Mutating a nanobody against a Pseudomonas HIT family protein

The target is a HIT family protein from Pseudomonas, possibly a single domain of it: MKIDPAFILHETEHWQLNHHLASRLPGYLMLGAKTPAHSLAHMPPAALAELGGLMAMTQRVMEAHLHPKWLYISRYGHMPGLPLHFHFIPVYDWVEQLFWRDERYRVLQ

The starting nanobody, numbered sequentially like the target: QVQLQESGGGLVQAGGSLRLSCAASGNLSRFLIVGWYRQAPGKEREFVAAISVFGSTKYADSVKGRFTISRDNAKNTVYLQMNSLKPEDTAVYYCASVGYDYWGQGTQVTVSS

Predicted structure:
Amino acid sequence: MKIDPAFILHETEHWQLNHHLASRLPGYLMLGAKTPAHSLAHMPPAALAELGGLMAMTQRVMEAHLHPKWLYISRYGHMPGLPLHFHFIPVYDWVEQLFWRDERYRVLQ
Amino acid sequence: QVQLQESGGGLVQAGGSLRLSCAASGNLSRFLIVGWYRQAPGKEREFVAAISVFGSTKYADSVKGRFTISRDNAKNTVYLQMNSLKPEDTAVYYCASVGYDYWGQGTQVTVSS
Repeated sequence: MKIDPAFILHETEHWQLNHHLASRLPGYLMLGAKTPAHSLAHMPPAALAELGGLMAMTQRVMEAHLHPKWLYISRYGHMPGLPLHFHFIPVYDWVEQLFWRDERYRVLQ
Repeated sequence: QVQLQESGGGLVQAGGSLRLSCAASGNLSRFLIVGWYRQAPGKEREFVAAISVFGSTKYADSVKGRFTISRDNAKNTVYLQMNSLKPEDTAVYYCASVGYDYWGQGTQVTVSS
């Protein structure tokens, strides 16, 4: 799926950081690999070398600008045809009640 | 609530320049990406330019090299510098929070030949 360039916050040689295209949750970010690999085990070493620092920088920016109560970083593997990507999901006070009422999130508690 | 307000539109001759401003009523830093879109009569709204909190900029091909987006954190404002304007650039220009779906009211830019 082609990402609207307006949604891209930052890019590196191996990764793209963009706002979620469909979510109404402000600040819901996606960090996606530029390679077609679908597993971390198959990622090029150069891409893996960028990953930890990039995740940390993403979290620092979200904390500084969004002030979420907490942040979930999740990798879901159920979307065929998409490159490997991480979800950066901010939880605000008002969103927390909605998340914890949803049975799909009980495993995260 | 936070509102986005555009200013700086007007009438200009082809080849001229304008600078549009997008000011937030609240703290602009809440918006991770701010962008400009435009809509000419009878056309769909189209992307023009965007800037992120990382300073990353993106431009539509039709404006690349002529338009520059920038952010002034001290003034809580995002700017669109439009140079070498063409009649095709005539449109209502909107400032928006990309991903958050907050939009300004729009400012008219008219480029005469």

Every structure here, and every effect of a sequence change, is inferred by computation rather than measured.

Problem. The starting nanobody is our first reference. S56I changes a CDR2 serine that only grazes target L9. What is the predicted consequence for binding?

Solution. None. Isoleucine does rest against L9, but this extra hydrophobic contact seems to add little. We keep S56.

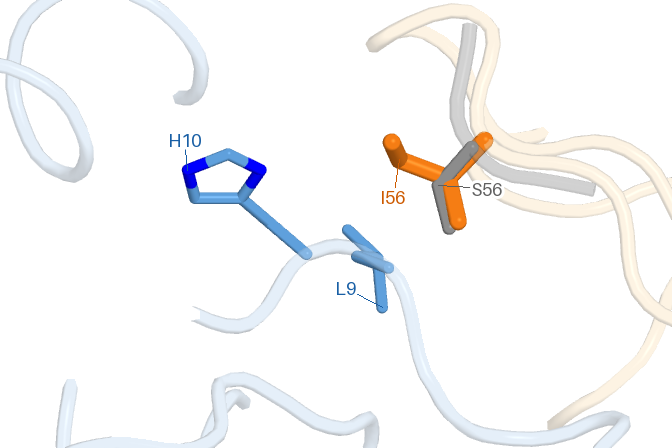
S56I near target L9 and H10, with the old side chain in gray, the new one in orange and target residues in blue. Throughout, dashed lines are the polar contacts of just the one model drawn; the discussion ignores those that don't recur across predictions.

Problem. L32I changes a CDR1 leucine that nestles against target L9, L29, H65 and L66. Is the variant predicted to bind better?

Solution. No, far worse, and no reliable bound arrangement emerges. Isoleucine is the same size as leucine but branches closer to the backbone, so this largely hydrophobic site is probably sensitive to shape. L32 stays.

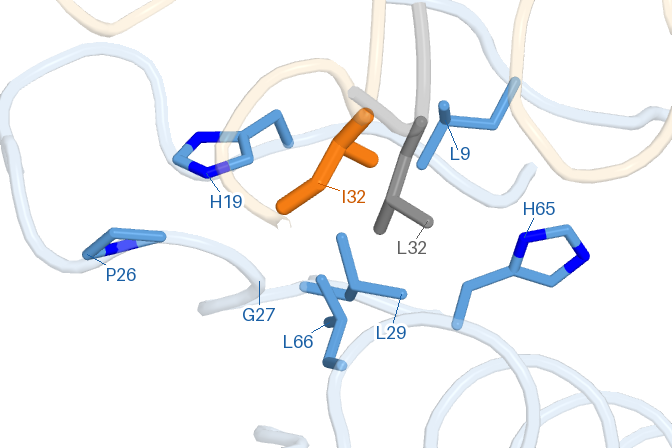
L32I with target L9, L29, H65, L66 and nearby residues.

Problem. F54G removes a CDR2 ring that lies against target L9, H10, L17, M57 and V61. Do we expect a gain, a loss or a wash?

Solution. A large predicted loss, with no dependable placement of the nanobody. Glycine leaves nothing to cover this patch and may also loosen the loop. We keep F54.

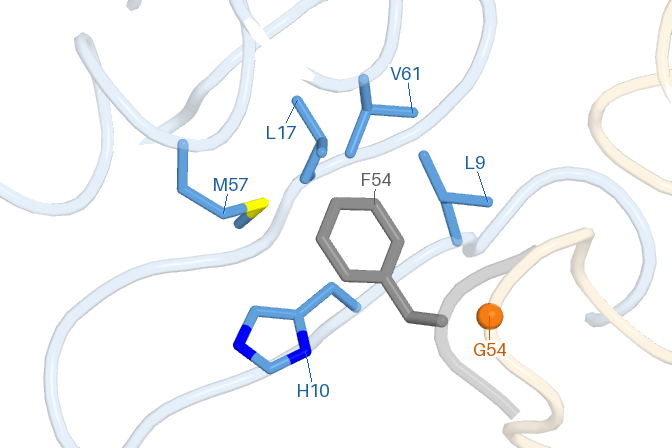
F54G with target L9, H10, L17, M57 and V61.

Problem. F54V puts valine in place of the same ring, where the target's strands meet the helix carrying M57 and V61. What verdict describes the predicted change in binding?

Solution. None. Valine retains only the contact with target H10, so the ring's wider reach appears dispensable. Glycine's problem may therefore have been flexibility, or having no side chain at all. The reference is unchanged.

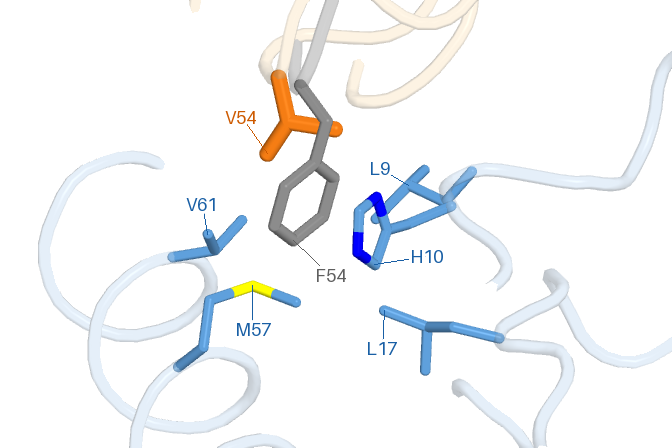
F54V with target L9, H10, L17, M57 and V61.

Problem. R30L replaces a CDR1 arginine that just brushes target H65 and L66. Does predicted binding go up?

Solution. No, it goes down. Leucine brushes the same residues. Binder Y100 gains a hydrogen bond to the backbone of target G27, but binder S29 loses its backbone hydrogen bond to target H65. A hydrophobic residue here may unsettle how CDR1 meets the helix. R30 stays.

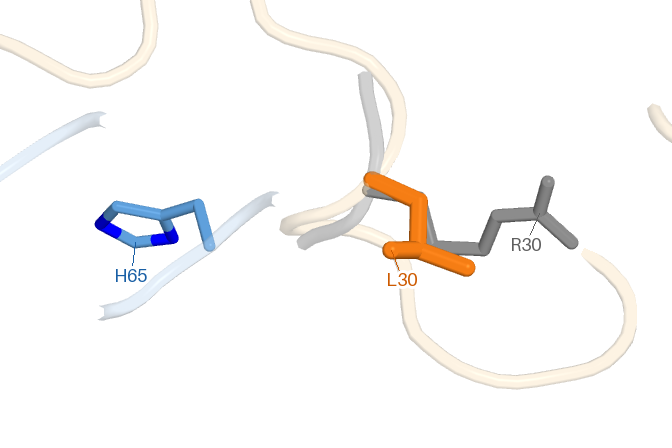
R30L beside target H65.

Problem. L32A shortens the CDR1 leucine that contacts target L9, L29, H65 and L66. Is the prediction a gain, a loss or a wash?

Solution. A large loss, again without a trustworthy bound structure. A lone methyl group probably cannot fill the space between the target's strands and helix. We keep L32.

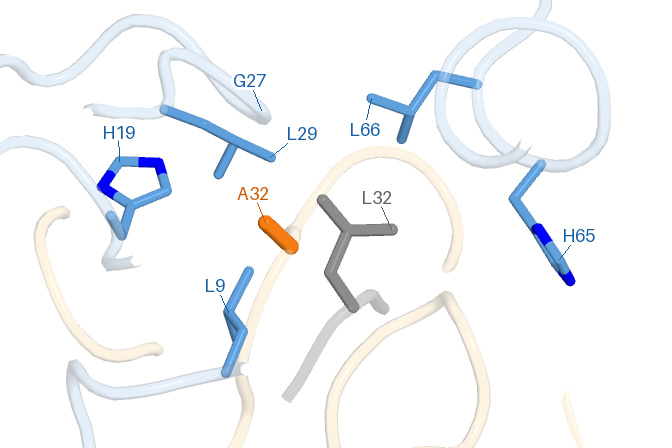
L32A with target L9, L29, H65, L66 and nearby residues.

Problem. Y100R replaces a CDR3 tyrosine lying against target H19, P26 and G27. Can we give the predicted effect on binding?

Solution. None. Arginine finds no lasting partner, while binder F47 picks up target P5 and binder V98 picks up target H19. Those contacts may offset the missing ring. Y100 remains.

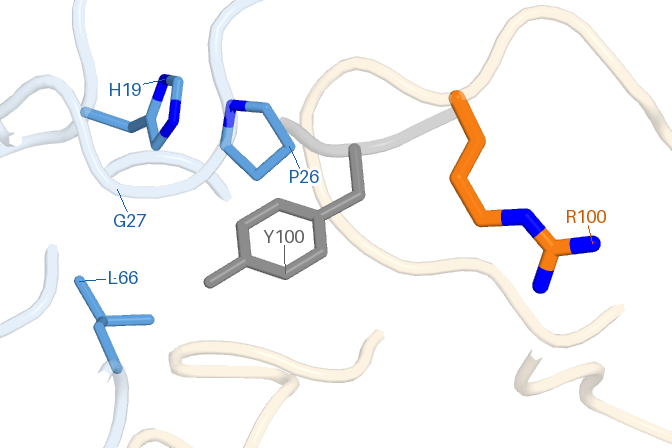
Y100R with target H19, P26, G27 and L66.

Problem. G99A adds a methyl group to a CDR3 glycine that is only just within reach of target F7, H19 and S23. Should the variant bind better?

Solution. Yes, predicted binding goes up. Alanine sits against F7 and H19, probably filling a small gap and steadying the loop. Binder S29 and Y37 gain hydrogen bonds to target H65 and D4, respectively, and binder I33 reaches target I8, although binder L32 slips away from H65. This variant becomes the reference.

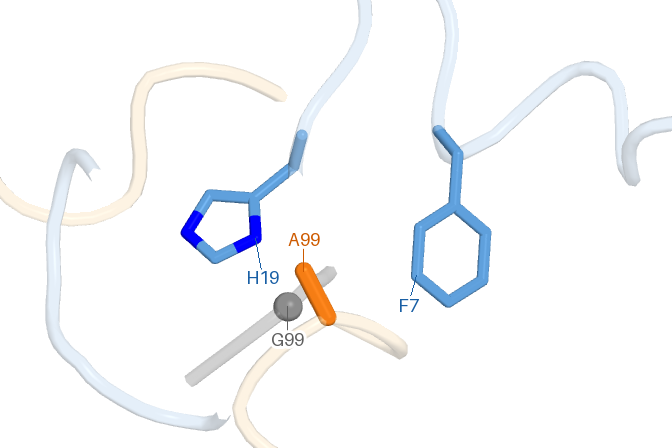
G99A with target F7 and H19.

Problem. L32F enlarges the CDR1 leucine, which now contacts target L9 and L66. Is that a predicted gain, loss or wash?

Solution. A large loss. The ring touches target L9, G27, L29, M62, H65 and L66, so a shortage of contacts is not the explanation. Together with isoleucine and alanine, it suggests a site that suits leucine's particular size and shape. L32 stays.

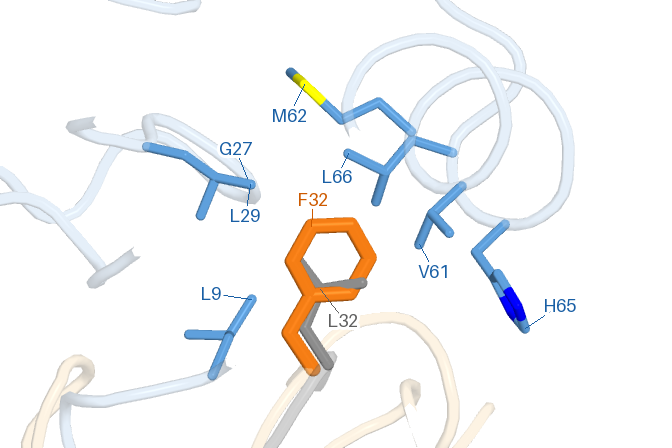
L32F with target L9, G27, L29, M62, H65 and L66.

Problem. Y100R is now made alongside A99. Here the tyrosine rests on target H19 and P26 and hydrogen bonds to the backbone of G27. What is the predicted consequence?

Solution. Decline. Arginine again has no stable contact, and this time binder S29 lets go of target H65 and binder A99 of target F7. The tyrosine seems to matter more in this reference, so an earlier neutral result need not carry over. We keep Y100.

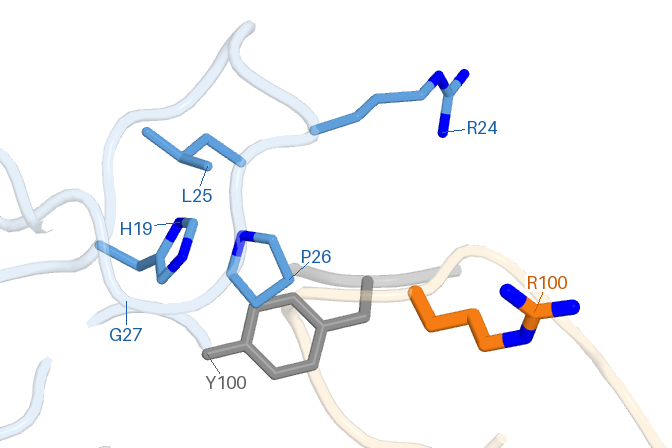
Y100R with target H19 and the stretch from R24 to G27.

Problem. I33T changes a CDR1 isoleucine that lies along target A6, F7, I8 and L9. Is the variant expected to bind better?

Solution. Yes, predicted binding improves. Threonine still touches L9 and makes hydrogen bonds to the backbone of A6 and to target H19, which binder L32 now also contacts. It keeps isoleucine's branching while adding a hydroxyl, which likely satisfies polar groups that a hydrocarbon could only cover. The reference now carries I33T+G99A.

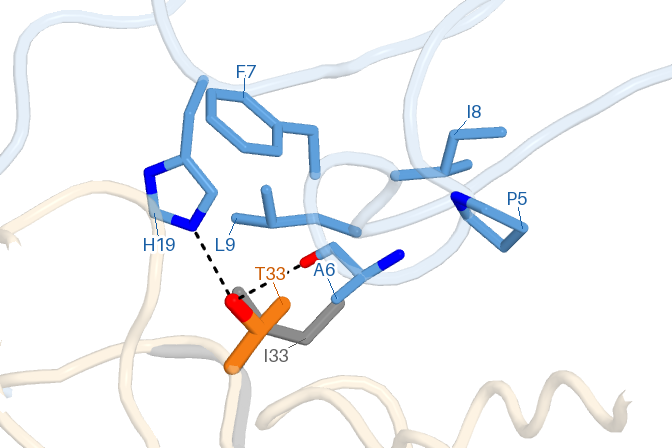
I33T with target P5 through L9, and H19.

Problem. S56T adds a methyl group to the CDR2 serine that skims target L9. Do we predict a gain, a loss or a wash?

Solution. A wash. Threonine leans on L9 and hydrogen bonds to its backbone, yet, as with isoleucine, the added contact brings no predicted benefit. This position is probably peripheral. S56 stays.

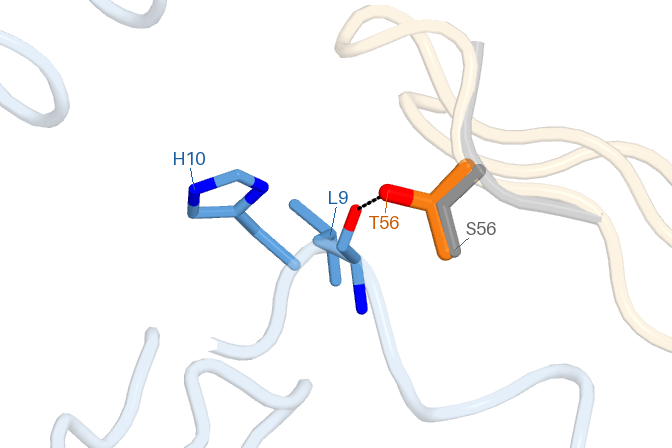
S56T near target L9 and H10.

Problem. R30S shortens the CDR1 arginine, which by now rests against target L66. Which word sums up the predicted effect on binding?

Solution. None. Serine makes only glancing contact with target H65 and L66. Arginine's length and charge thus look unnecessary, and the earlier leucine result may reflect a preference for something polar. We keep R30.

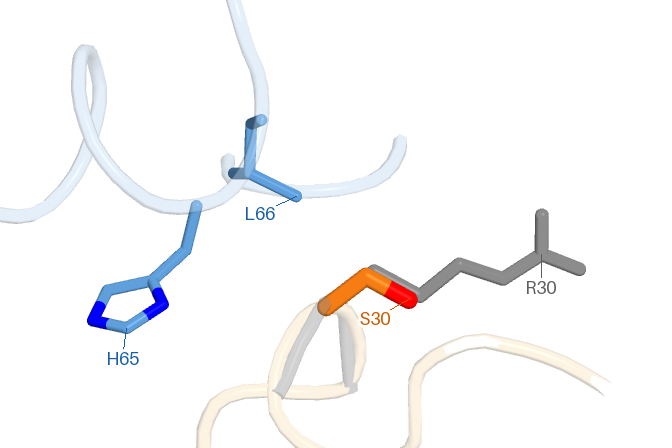
R30S with target H65 and L66.

Problem. A99S adds a hydroxyl to the CDR3 alanine seated against target F7 and H19. Does predicted binding improve?

Solution. No, it stays about the same. Serine keeps both contacts and hydrogen bonds to H19. Binder L32 and V98 gain contact with target H65 and A6, while binder Y100 and D101 lose target H19 and R24. These shifts may cancel, and either small side chain seems to fit. A99 stays.

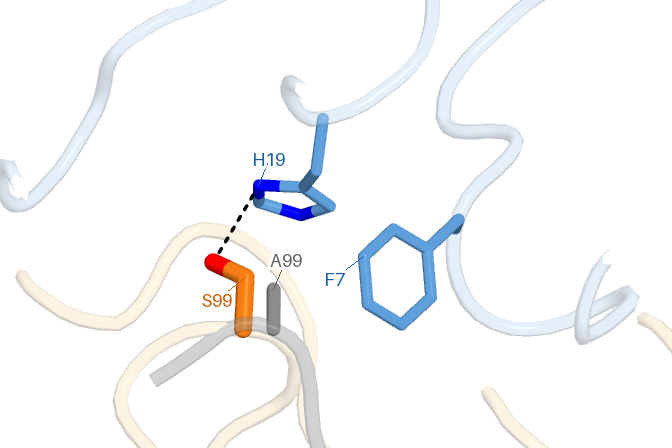
A99S with target F7 and H19.

Problem. S52I replaces a CDR2 serine that touches target L9 and hydrogen bonds to its backbone. Is the expected result a gain, a loss or a wash?

Solution. A predicted loss. Isoleucine touches L9 but has no hydroxyl for the hydrogen bond. Binder K58 trades its salt bridge with target E11 for hydrogen bonds to the backbone of target P5 and I8, and binder S29 releases target H65. The serine probably helps align CDR2 with the strand, and we keep it.

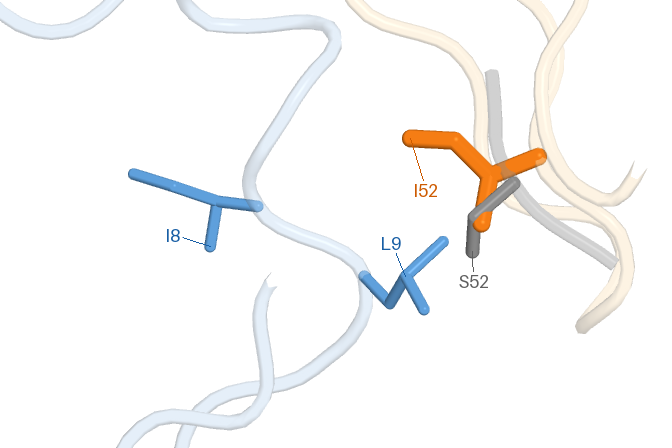
S52I with target I8 and L9.

Problem. S52V puts valine in place of that serine, hydrogen bonded to the backbone of target L9. What happens to predicted binding?

Solution. Decline. Valine also touches L9 without the hydrogen bond. Binder V98 and Y100 gain contact with target A6 and G27, but binder K58 again loses its salt bridge to target E11, and binder S29 its hydrogen bond to target H65. Trimming the bulk does not help, which points toward the missing hydroxyl. S52 stays.

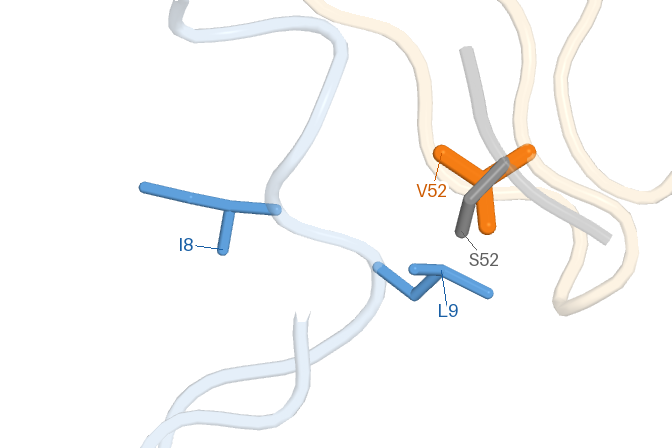
S52V with target I8 and L9.

Problem. F54L exchanges the CDR2 ring on target L9, H10, L17, M57 and V61 for leucine. Is the variant predicted to bind better?

Solution. Yes, it is. Leucine keeps all of those partners except L17. Binder L32 regains target H65, while binder D101 loses target R24. Leucine reaches farther than valine and is more pliable than phenylalanine, so it may fit this patch more comfortably. F54L joins the reference.

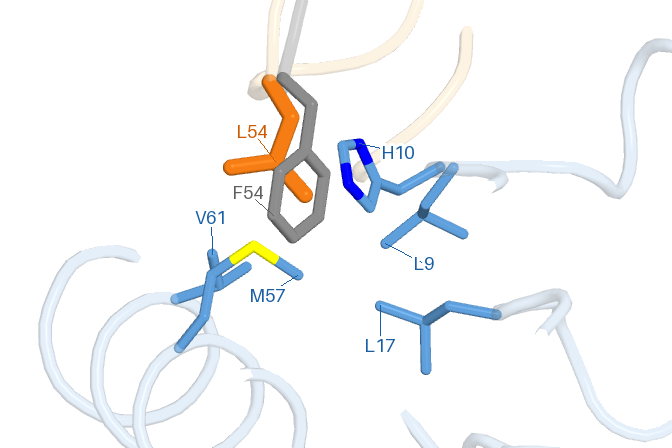
F54L with target L9, H10, L17, M57 and V61.

Problem. S52D puts a negative charge in place of the CDR2 serine that hydrogen bonds to the backbone of target L9. Is this a predicted gain, loss or wash?

Solution. A large loss. Aspartate touches L9 but makes no hydrogen bond there. Binder L32 and T33 both lose L9, and T33 also loses its hydrogen bond to target A6. A carboxylate cannot donate a hydrogen bond as serine can, and burying it beside a leucine is probably costly. We keep S52.

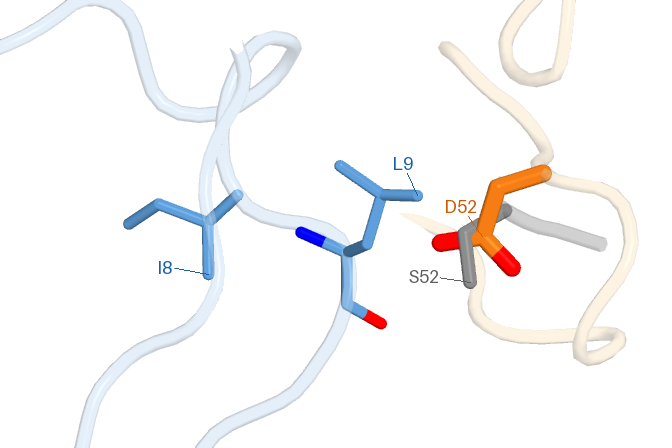
S52D with target I8 and L9.

The best design overall is I33T+F54L+G99A. It is predicted to bind far better than the starting nanobody, although its modelled interface is only moderately certain.

Its sequence is: QVQLQESGGGLVQAGGSLRLSCAASGNLSRFLTVGWYRQAPGKEREFVAAISVLGSTKYADSVKGRFTISRDNAKNTVYLQMNSLKPEDTAVYYCASVAYDYWGQGTQVTVSS

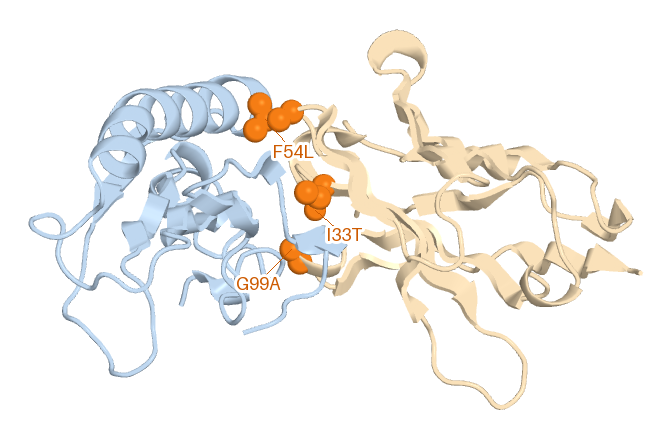
The final complex, with the target in pale blue, the nanobody in pale orange and the side chains that differ from the start as orange spheres.

What, then, does this target want? The predictions favor well-fitted hydrophobic side chains around target L9, paired with small hydroxyl-bearing ones along the nearby backbone. Binder position 32 does best with leucine, lodged among target L9, L29, H65 and L66. Position 54 also favors leucine, against target M57 and V61, with phenylalanine and valine as lesser options. Serine at 52 and threonine at 33 supply hydrogen bonds to the backbone of target L9 and A6, and the threonine also engages target H19.

In CDR3, the predictions favor alanine or serine at 99, against target F7 and H19, and tyrosine at 100, beside target P26 and G27. Binder S29 on target H65, Y37 on target D4 and K58 on target E11 add polar contacts, though none of these was mutated. Position 56 is tolerant of the residues tried, and position 30 accepts arginine or serine.

The predictions argue against isoleucine, alanine or phenylalanine at 32, glycine at 54, hydrophobic or acidic residues at 52, leucine at 30, and arginine at 100 once A99 is present. Throughout, they seem to reward fit more than added contact.